# Reading a Nanobody Interface on Hfq, One Substitution at a Time

The target is the RNA-binding protein Hfq from Burkholderiaceae, a bacterial protein best known as an RNA chaperone. The binder is a nanobody. Everything below, structures and outcomes alike, comes from a structure prediction model, and no experiment has tested it.

Target sequence: MTAAPCVQDDFLQALVKDKTTVNVFLVNGIRLSGQLAGFDQFAVLLESGPSVQLVFKHAISTVMPVNGRSPARDPSGRAGE

Starting nanobody: QVQLQESGGGLVQAGGSLRLSCAASGTISSAYAVGWYRQAPGKEREFVATIARGGSTNYADSVKGRFTISRDNAKNTVYLQMNSLKPEDTAVYYCAVIWLRGRLNIYWGQGTQVTVSS

Co-folded model of the target and the binder:
Amino acid sequence: MTAAPCVQDDFLQALVKDKTTVNVFLVNGIRLSGQLAGFDQFAVLLESGPSVQLVFKHAISTVMPVNGRSPARDPSGRAGE
Amino acid sequence: QVQLQESGGGLVQAGGSLRLSCAASGTISSAYAVGWYRQAPGKEREFVATIARGGSTNYADSVKGRFTISRDNAKNTVYLQMNSLKPEDTAVYYCAVIWLRGRLNIYWGQGTQVTVSS
């Protein structure tokens, strides 16, 4: 199993810590919105009001903060510009 | 450690119904959320439905209006009622129990096969 880059984890951790509202763009063209409640090696947990969804990282194209501000570090690859 | 066992899968004609059950070996009432995911041959595992601890449900667009997730906390069981089944619903269905205690922890069942024939 390839370990996730530290930069990607720092980016996601900042979004979780700050409860930043994000858009999560999926590889199939679907856009989800909400706050990240947590993540692990393979998935992120997205809250949209009272609803929740576990979203697999392999299904994510991009995670983008709604206000345009990035956390202190950018995600690796094409997830979150 | 919570162990999960799915049941209720099988072969069904298009337009038919199935009810999946997921029995947990321990309490799931305090889990952050419980849900169902599916994986068709050669595809990645995908979201089907979740129900949050507060009761709010969420569904993939492809199943909305046809599938209903529910749970019985006293029996530590999660259900997925699947109506108006389509061949595209053919997959192994996995139940998931999602814990969030400082860190995300997800428990997965072994899966149950659903096959929808046209």
């Amino acid at each position: 199993m390839t370990a996730a880059p530290c930069v990607q984890d720092d980016f996601l951790q900042a979004l979780v810590k700050d409860k930043t509202t994000v858009n999560v763009f999926l590889v199939n063209g679907i856009r989800l919105s909400g706050q990240l409640a947590g993540f692990d090696q393979f998935a992120v947990l997205l809250e949209s009001g009272p609803s929740v969804q576990l979203v697999f990282k392999h299904a994510i194209s991009t995670v983008m903060p709604v206000n345009g501000r990035s956390p202190a570090r950018d995600p690796s690859g094409r997830a979150g510009e | 450690q919570v162990q999960l066992q799915e049941s209720g899968g099988g072969l069904v004609q298009a337009g038919g119904s199935l009810r999946l059950s997921c029995a947990a070996s321990g309490t799931i009432s305090s889990a952050y959320a419980v849900g169902w995911y599916r994986q068709a041959p050669g595809k990645e595992r995908e979201f089907v439905a979740t129900i949050a601890r507060g009761g709010s449900t969420n569904y993939a667009d492809s199943v909305k209006g046809r599938f209903t997730i529910s749970r019985d906390n006293a029996k530590n069981t999660v259900y997925l009622q699947m109506n108006s089944l389509k061949p595209e619903d053919t997959a192994v269905y996995y139940c998931a129990v999602i814990w969030l205690r400082g860190r995300l922890n997800i428990y997965w069942g072994q899966g149950t096969q659903v096959t929808v024939s046209s």

The site poses a mixed chemical problem. Most of it is β-strand, with greasy side chains (A37, F39, A43, L45, V52, L54, F56) that invite nonpolar packing. Among them sit the acids D40 and E47 and the polar S51 and Q53, while P50 lies in a loop and H58 on a helix. A binder has to cover the greasy part without stranding polar or charged groups.

The starting nanobody meets L45, E47 and V52 with Y32 of CDR1, and the stretch from P50 to V52 with CDR2. CDR3 places I98, L100, L104 and I106 over A37, F39, D40, L45 and L54. Framework residues Y37, R45 and W108 pack on F56. This design is the first baseline; a variant replaces it only if predicted to bind better.

## 1. N58E, I98L and W99I

The sequence containing N58E, I98L and W99I is predicted to bind the target far more loosely, so the baseline stays. In the baseline, N58 (CDR2) packs on the target's S51 and its side chain hydrogen-bonds to the backbone of V52. I98 (CDR3) packs on L45 and L54, while W99 has no steady contact. With all three changed, the model finds no placement it trusts. E58 brings a negative charge to a spot where a neutral side chain had a partner, which may contribute, but the three effects cannot be separated.

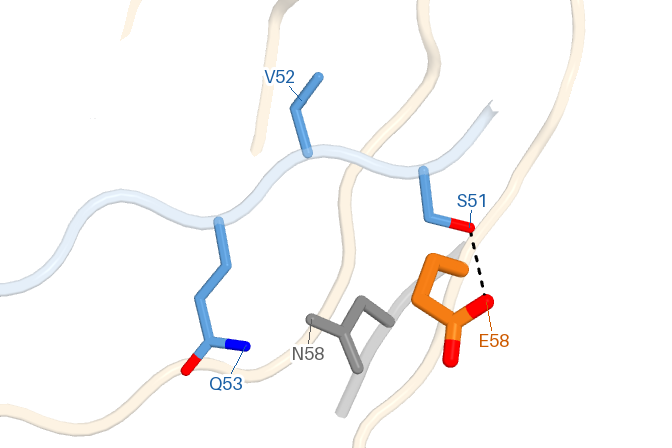
N58E near target residues S51, V52 and Q53, with the old side chain in gray, the new one in orange and the target in blue. Throughout, dashed lines are the polar contacts of just the one model drawn; some don't hold up in repeat predictions, and the text doesn't count them.

## 2. S56G

In the event of S56G, predicted affinity for the target will probably stay put, and the baseline is kept. S56, in CDR2, packs on P50 of the target; G56 has no side chain and only grazes it. The contact given up is small, so it probably contributes little to binding.

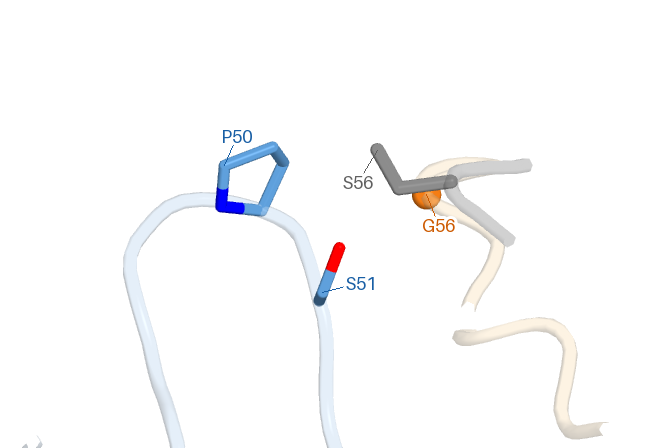
S56G beside target residues P50 and S51.

## 3. Y32R, S56G and W99Y

Judged against the baseline, Y32R, S56G and W99Y together confer improved binding to the target, by prediction, and this variant becomes the new baseline. Y32 (CDR1) packs on L45, E47 and V52 and hydrogen-bonds to E47. R32 gives up V52 but keeps L45 and forms a salt bridge with E47. Pairing opposite charges is a plausible source of the gain. S56G alone makes no clear difference, and residue 99 lacks steady contact before and after, but Y32R is not tested by itself.

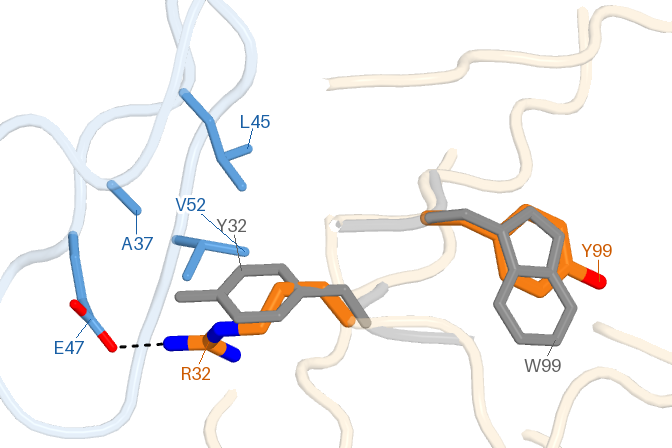
Y32R and W99Y, with target residues A37, L45, E47 and V52.

## 4. R32K, G56L and I106A

Consider R32K, G56L and I106A. Relative to the baseline, the predicted affinity of this binder for the target is lowered, and the baseline stands. K32 keeps the salt bridge with E47 and the packing on L45. L56 gains contact with P50. I106 (CDR3), however, packs on L54, and A106 scarcely reaches it. The lost nonpolar surface at 106 may matter most, though the trio does not prove it.

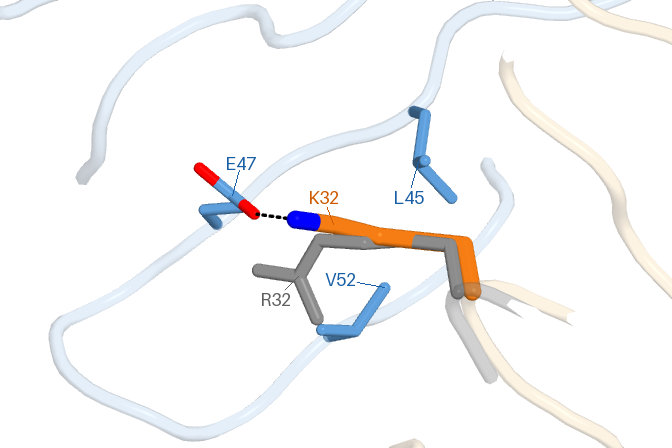
R32K near target residues L45, E47 and V52.

## 5. N58D and I106N

The sequence containing N58D and I106N is predicted to bind the target far more loosely; the baseline is unchanged. N58 packs on S51 and I106 on L54. With D58 and N106 in place, no reliable pose emerges. N106 sets a polar side chain against a greasy leucine, and D58 adds a negative charge; either could hurt, and the pair leaves the shares unknown.

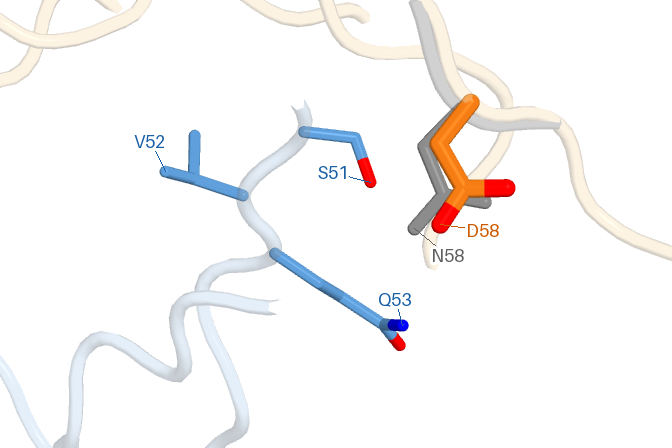
N58D laid onto the earlier design's pose, near target residues S51, V52 and Q53.

## 6. L104W

In the event of L104W, predicted affinity for the target will probably decrease by a large margin, so the baseline remains. L104, in CDR3, packs on F39, D40 and L45 of the target. W104 is also nonpolar for the most part, yet the model cannot place the variant with confidence. As this is the only substitution, the loss belongs to it, and the likely reason is size: the indole may be too bulky for the space leucine fills.

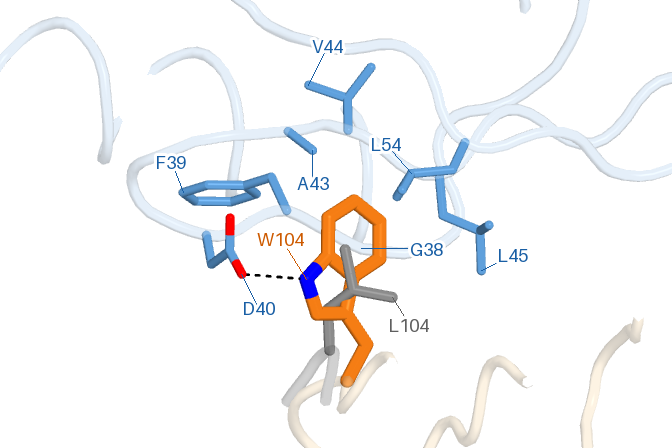
L104W among target residues G38, F39, D40, A43, V44, L45 and L54.

## 7. G56F

Judged against the baseline, G56F confers no clear change in predicted binding to the target, and the baseline carries on. G56 only brushes P50 and S51, whereas F56 packs on both, and A33 of the binder now packs on V52. The added contact brings no visible benefit, perhaps because this edge of the site offers little greasy surface to cover.

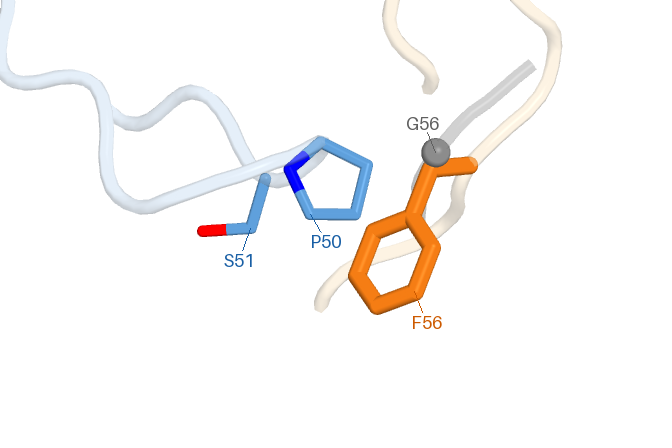
G56F beside target residues P50 and S51.

## 8. A33M and L104M

Consider A33M and L104M. Relative to the baseline, the predicted affinity of this binder for the target is raised, and the variant becomes the new baseline. A33 (CDR1) hardly meets V52; M33 packs on L45, V52, Q53 and L54. At 104, methionine keeps leucine's contacts with F39, D40 and L45 and adds A43 and L54. Methionine's long, nonpolar side chain plausibly suits this greasy surface, but the two substitutions share the credit.

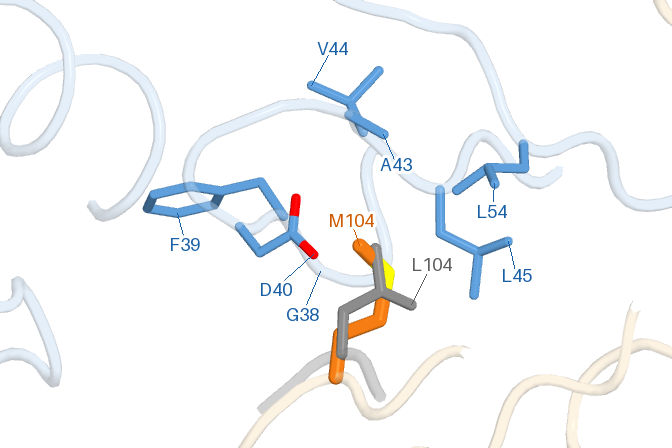
L104M among target residues G38, F39, D40, A43, V44, L45 and L54.

## 9. A52W and I98L

The sequence containing A52W and I98L is predicted to bind the target far more loosely, leaving the baseline in place. A52 (CDR2) packs on S51 and V52; I98 packs on L45 and L54. The variant has no dependable pose. Trading a very small side chain for a very large one at 52 probably causes crowding, but I98L could also contribute.

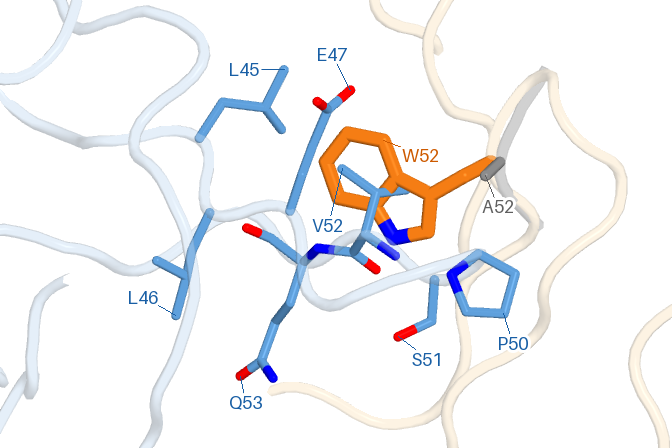
A52W laid onto the earlier design's pose, near target residues L45, L46, E47, P50, S51, V52 and Q53.

## 10. T57N and M104A

In the event of T57N and M104A, predicted affinity for the target will probably decrease sharply, and the baseline holds. T57 (CDR2) makes only slight contact with S51, and N57 makes none that lasts. M104 packs on F39, D40, A43, L45 and L54; A104 is left with G38 and L45. The whole pose shifts, and M33 loses L45 and Q53. Alanine is probably too short to fill the space at 104, though T57N came along with it.

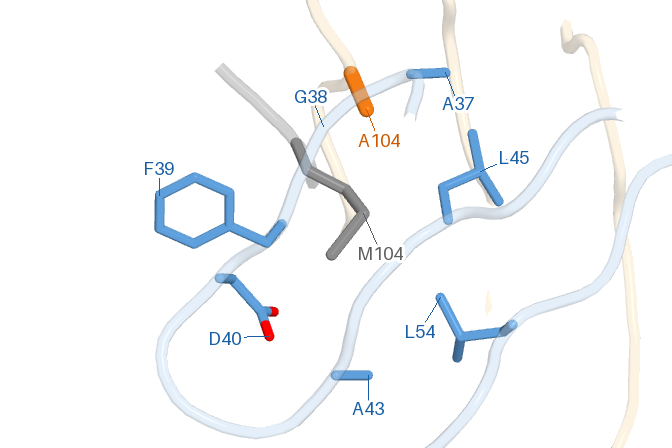
M104A among target residues A37, G38, F39, D40, A43, L45 and L54.

## 11. M33W and L100M

Judged against the baseline, M33W and L100M confer greatly diminished binding to the target, by prediction, so the baseline stays. M33 packs on L45, V52, Q53 and L54, and L100 (CDR3) on A37. Neither new residue has a trustworthy position. The rigid bulk of W33 may not fit where flexible methionine does, but the pairing with L100M prevents a firm assignment.

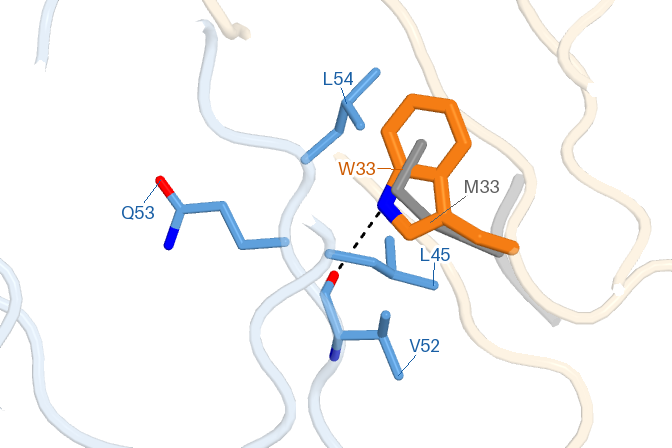
M33W near target residues L45, V52, Q53 and L54.

## 12. G56I and G102H

Consider G56I and G102H. Relative to the baseline, the predicted affinity of this binder for the target is lowered substantially, and the baseline is retained. I56 touches P50 only lightly, much as G56 does, and residue 102 (CDR3) has no steady contact in either form. The changes appear elsewhere: R32 loses its packing on L45, and M33 loses Q53 and L54. The direct contacts of the substituted residues do not explain so large a drop.

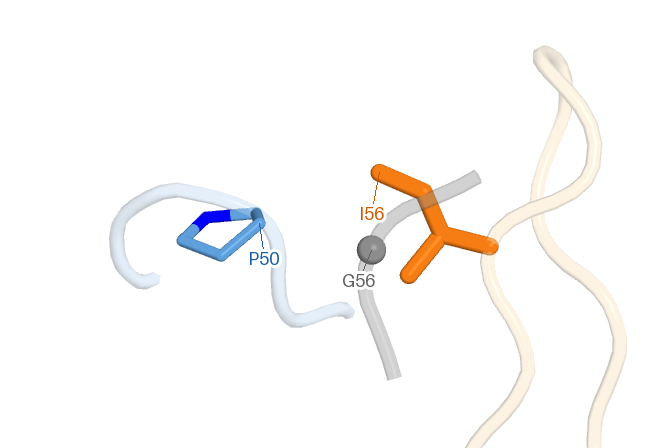
G56I beside target residue P50.

## 13. M33E and G102S

The sequence containing M33E and G102S is predicted to bind the target far more loosely, and the baseline is unchanged. M33 covers L45, V52, Q53 and L54, while G102 has no lasting contact. No credible pose survives the swap. E33 would bring a negative charge to a mostly nonpolar patch, a likely penalty, with G102S as a possible accomplice.

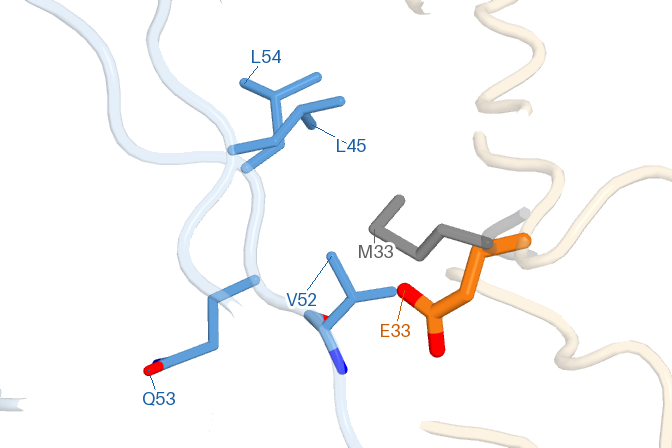
M33E near target residues L45, V52, Q53 and L54.

## 14. R32K, L100N and G102E

In the event of R32K, L100N and G102E, predicted affinity for the target will probably decrease by a wide margin; the baseline remains. K32 preserves the salt bridge with E47. L100 packs on A37, whereas the side chain of N100 hydrogen-bonds to A37's backbone. E102 makes no steady contact, and M33 loses L45. Swapping greasy packing for a polar contact at 100 may be a poor trade, but three changes are mixed here.

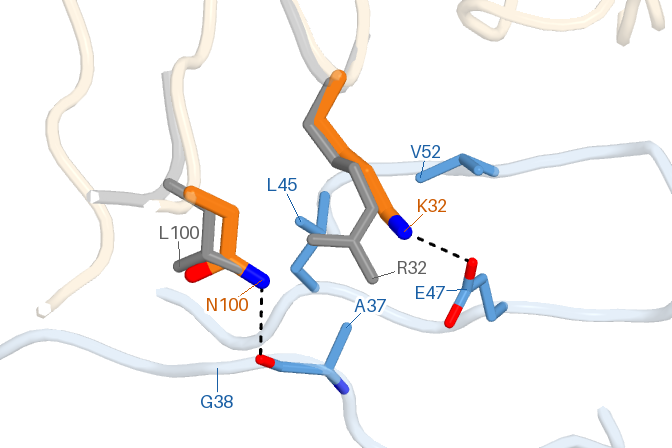
R32K and L100N, with target residues A37, G38, L45, E47 and V52.

## 15. N58A

Judged against the baseline, N58A confers improved binding to the target, by prediction, and becomes the new baseline. N58 packs on S51, while A58 only skims S51 and V52. M104 picks up G38 and drops A43. The contacts do not account for the gain. One possibility is that a small nonpolar residue avoids the cost of burying a polar group that lacks a good partner.

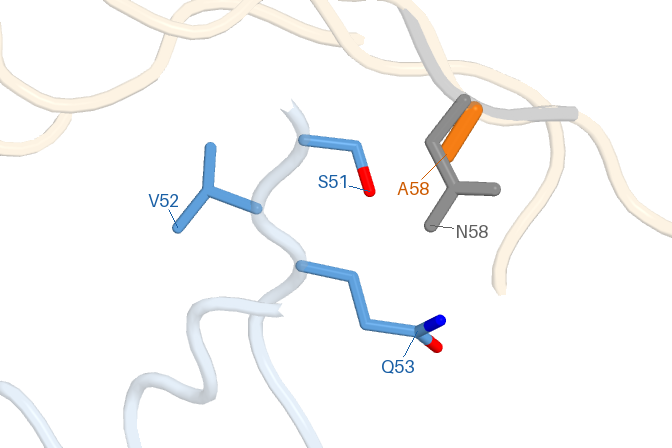
N58A near target residues S51, V52 and Q53.

## 16. R32Y, A58P and M104L

Consider R32Y, A58P and M104L. Relative to the baseline, the predicted affinity of this binder for the target is lowered by a large amount, and the baseline stands. R32 holds the salt bridge with E47, A58 lies lightly on S51 and V52, and M104 packs on G38, F39, D40, L45 and L54. The variant yields no confident placement. Y32 and L104 both occur in the starting design, which does have a pose, so rigid P58 is a suspect, but only a suspect.

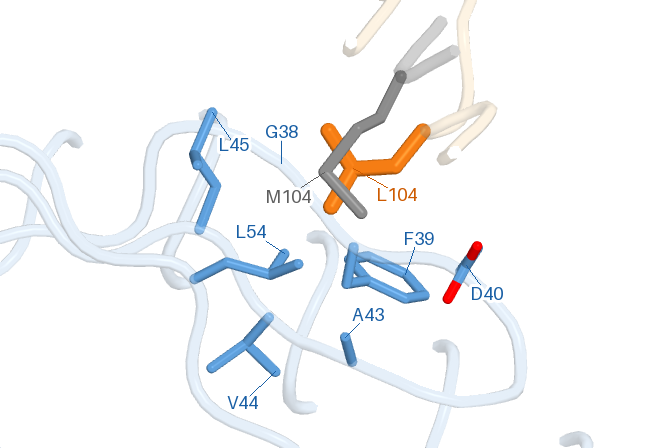
M104L among target residues G38, F39, D40, A43, V44, L45 and L54.

## The best design and what this target wants

The best design is the N58A variant. It differs from the start by Y32R, A33M, S56G, N58A, W99Y and L104M, and its predicted affinity is far higher, with moderate confidence in the interface.

Best design: QVQLQESGGGLVQAGGSLRLSCAASGTISSARMVGWYRQAPGKEREFVATIARGGGTAYADSVKGRFTISRDNAKNTVYLQMNSLKPEDTAVYYCAVIYLRGRMNIYWGQGTQVTVSS

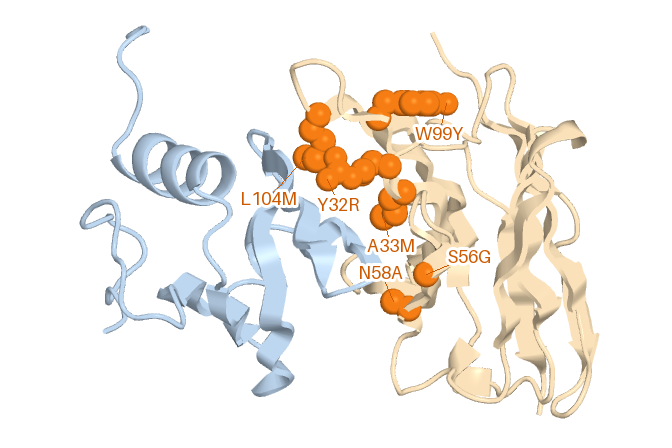
The whole final complex, with the target in pale blue, the binder in pale orange and the side chains that differ from the start as orange spheres.

The predictions favor a greasy core with one well-placed charge. Positions 33 and 104 carry much of the contact with L45 and L54, and methionine is the preferred residue at both. At 104, tryptophan alone is costly, and alanine appears in a losing pair. At 33, tryptophan and glutamate also fall in losing pairs.

Position 32 favors a positive charge facing E47. Arginine is the best choice seen; lysine keeps the salt bridge, but both sets containing it lose.

Positions 98, 100 and 106 seem to want the nonpolar residues they already have, since every set that changes them loses, though none is changed alone. Position 58 favors small, uncharged alanine; the acids and proline there appear only in losing sets. Position 52 probably needs to stay small.

Position 56 is permissive: serine, glycine and phenylalanine come out about level, so effort is better spent elsewhere. Glycine 102 makes no steady contact, yet every set that replaces it loses heavily, so leaving it alone is prudent. The framework contacts of Y37, R45, F47 and W108 persist in the best design, but no variant tests them.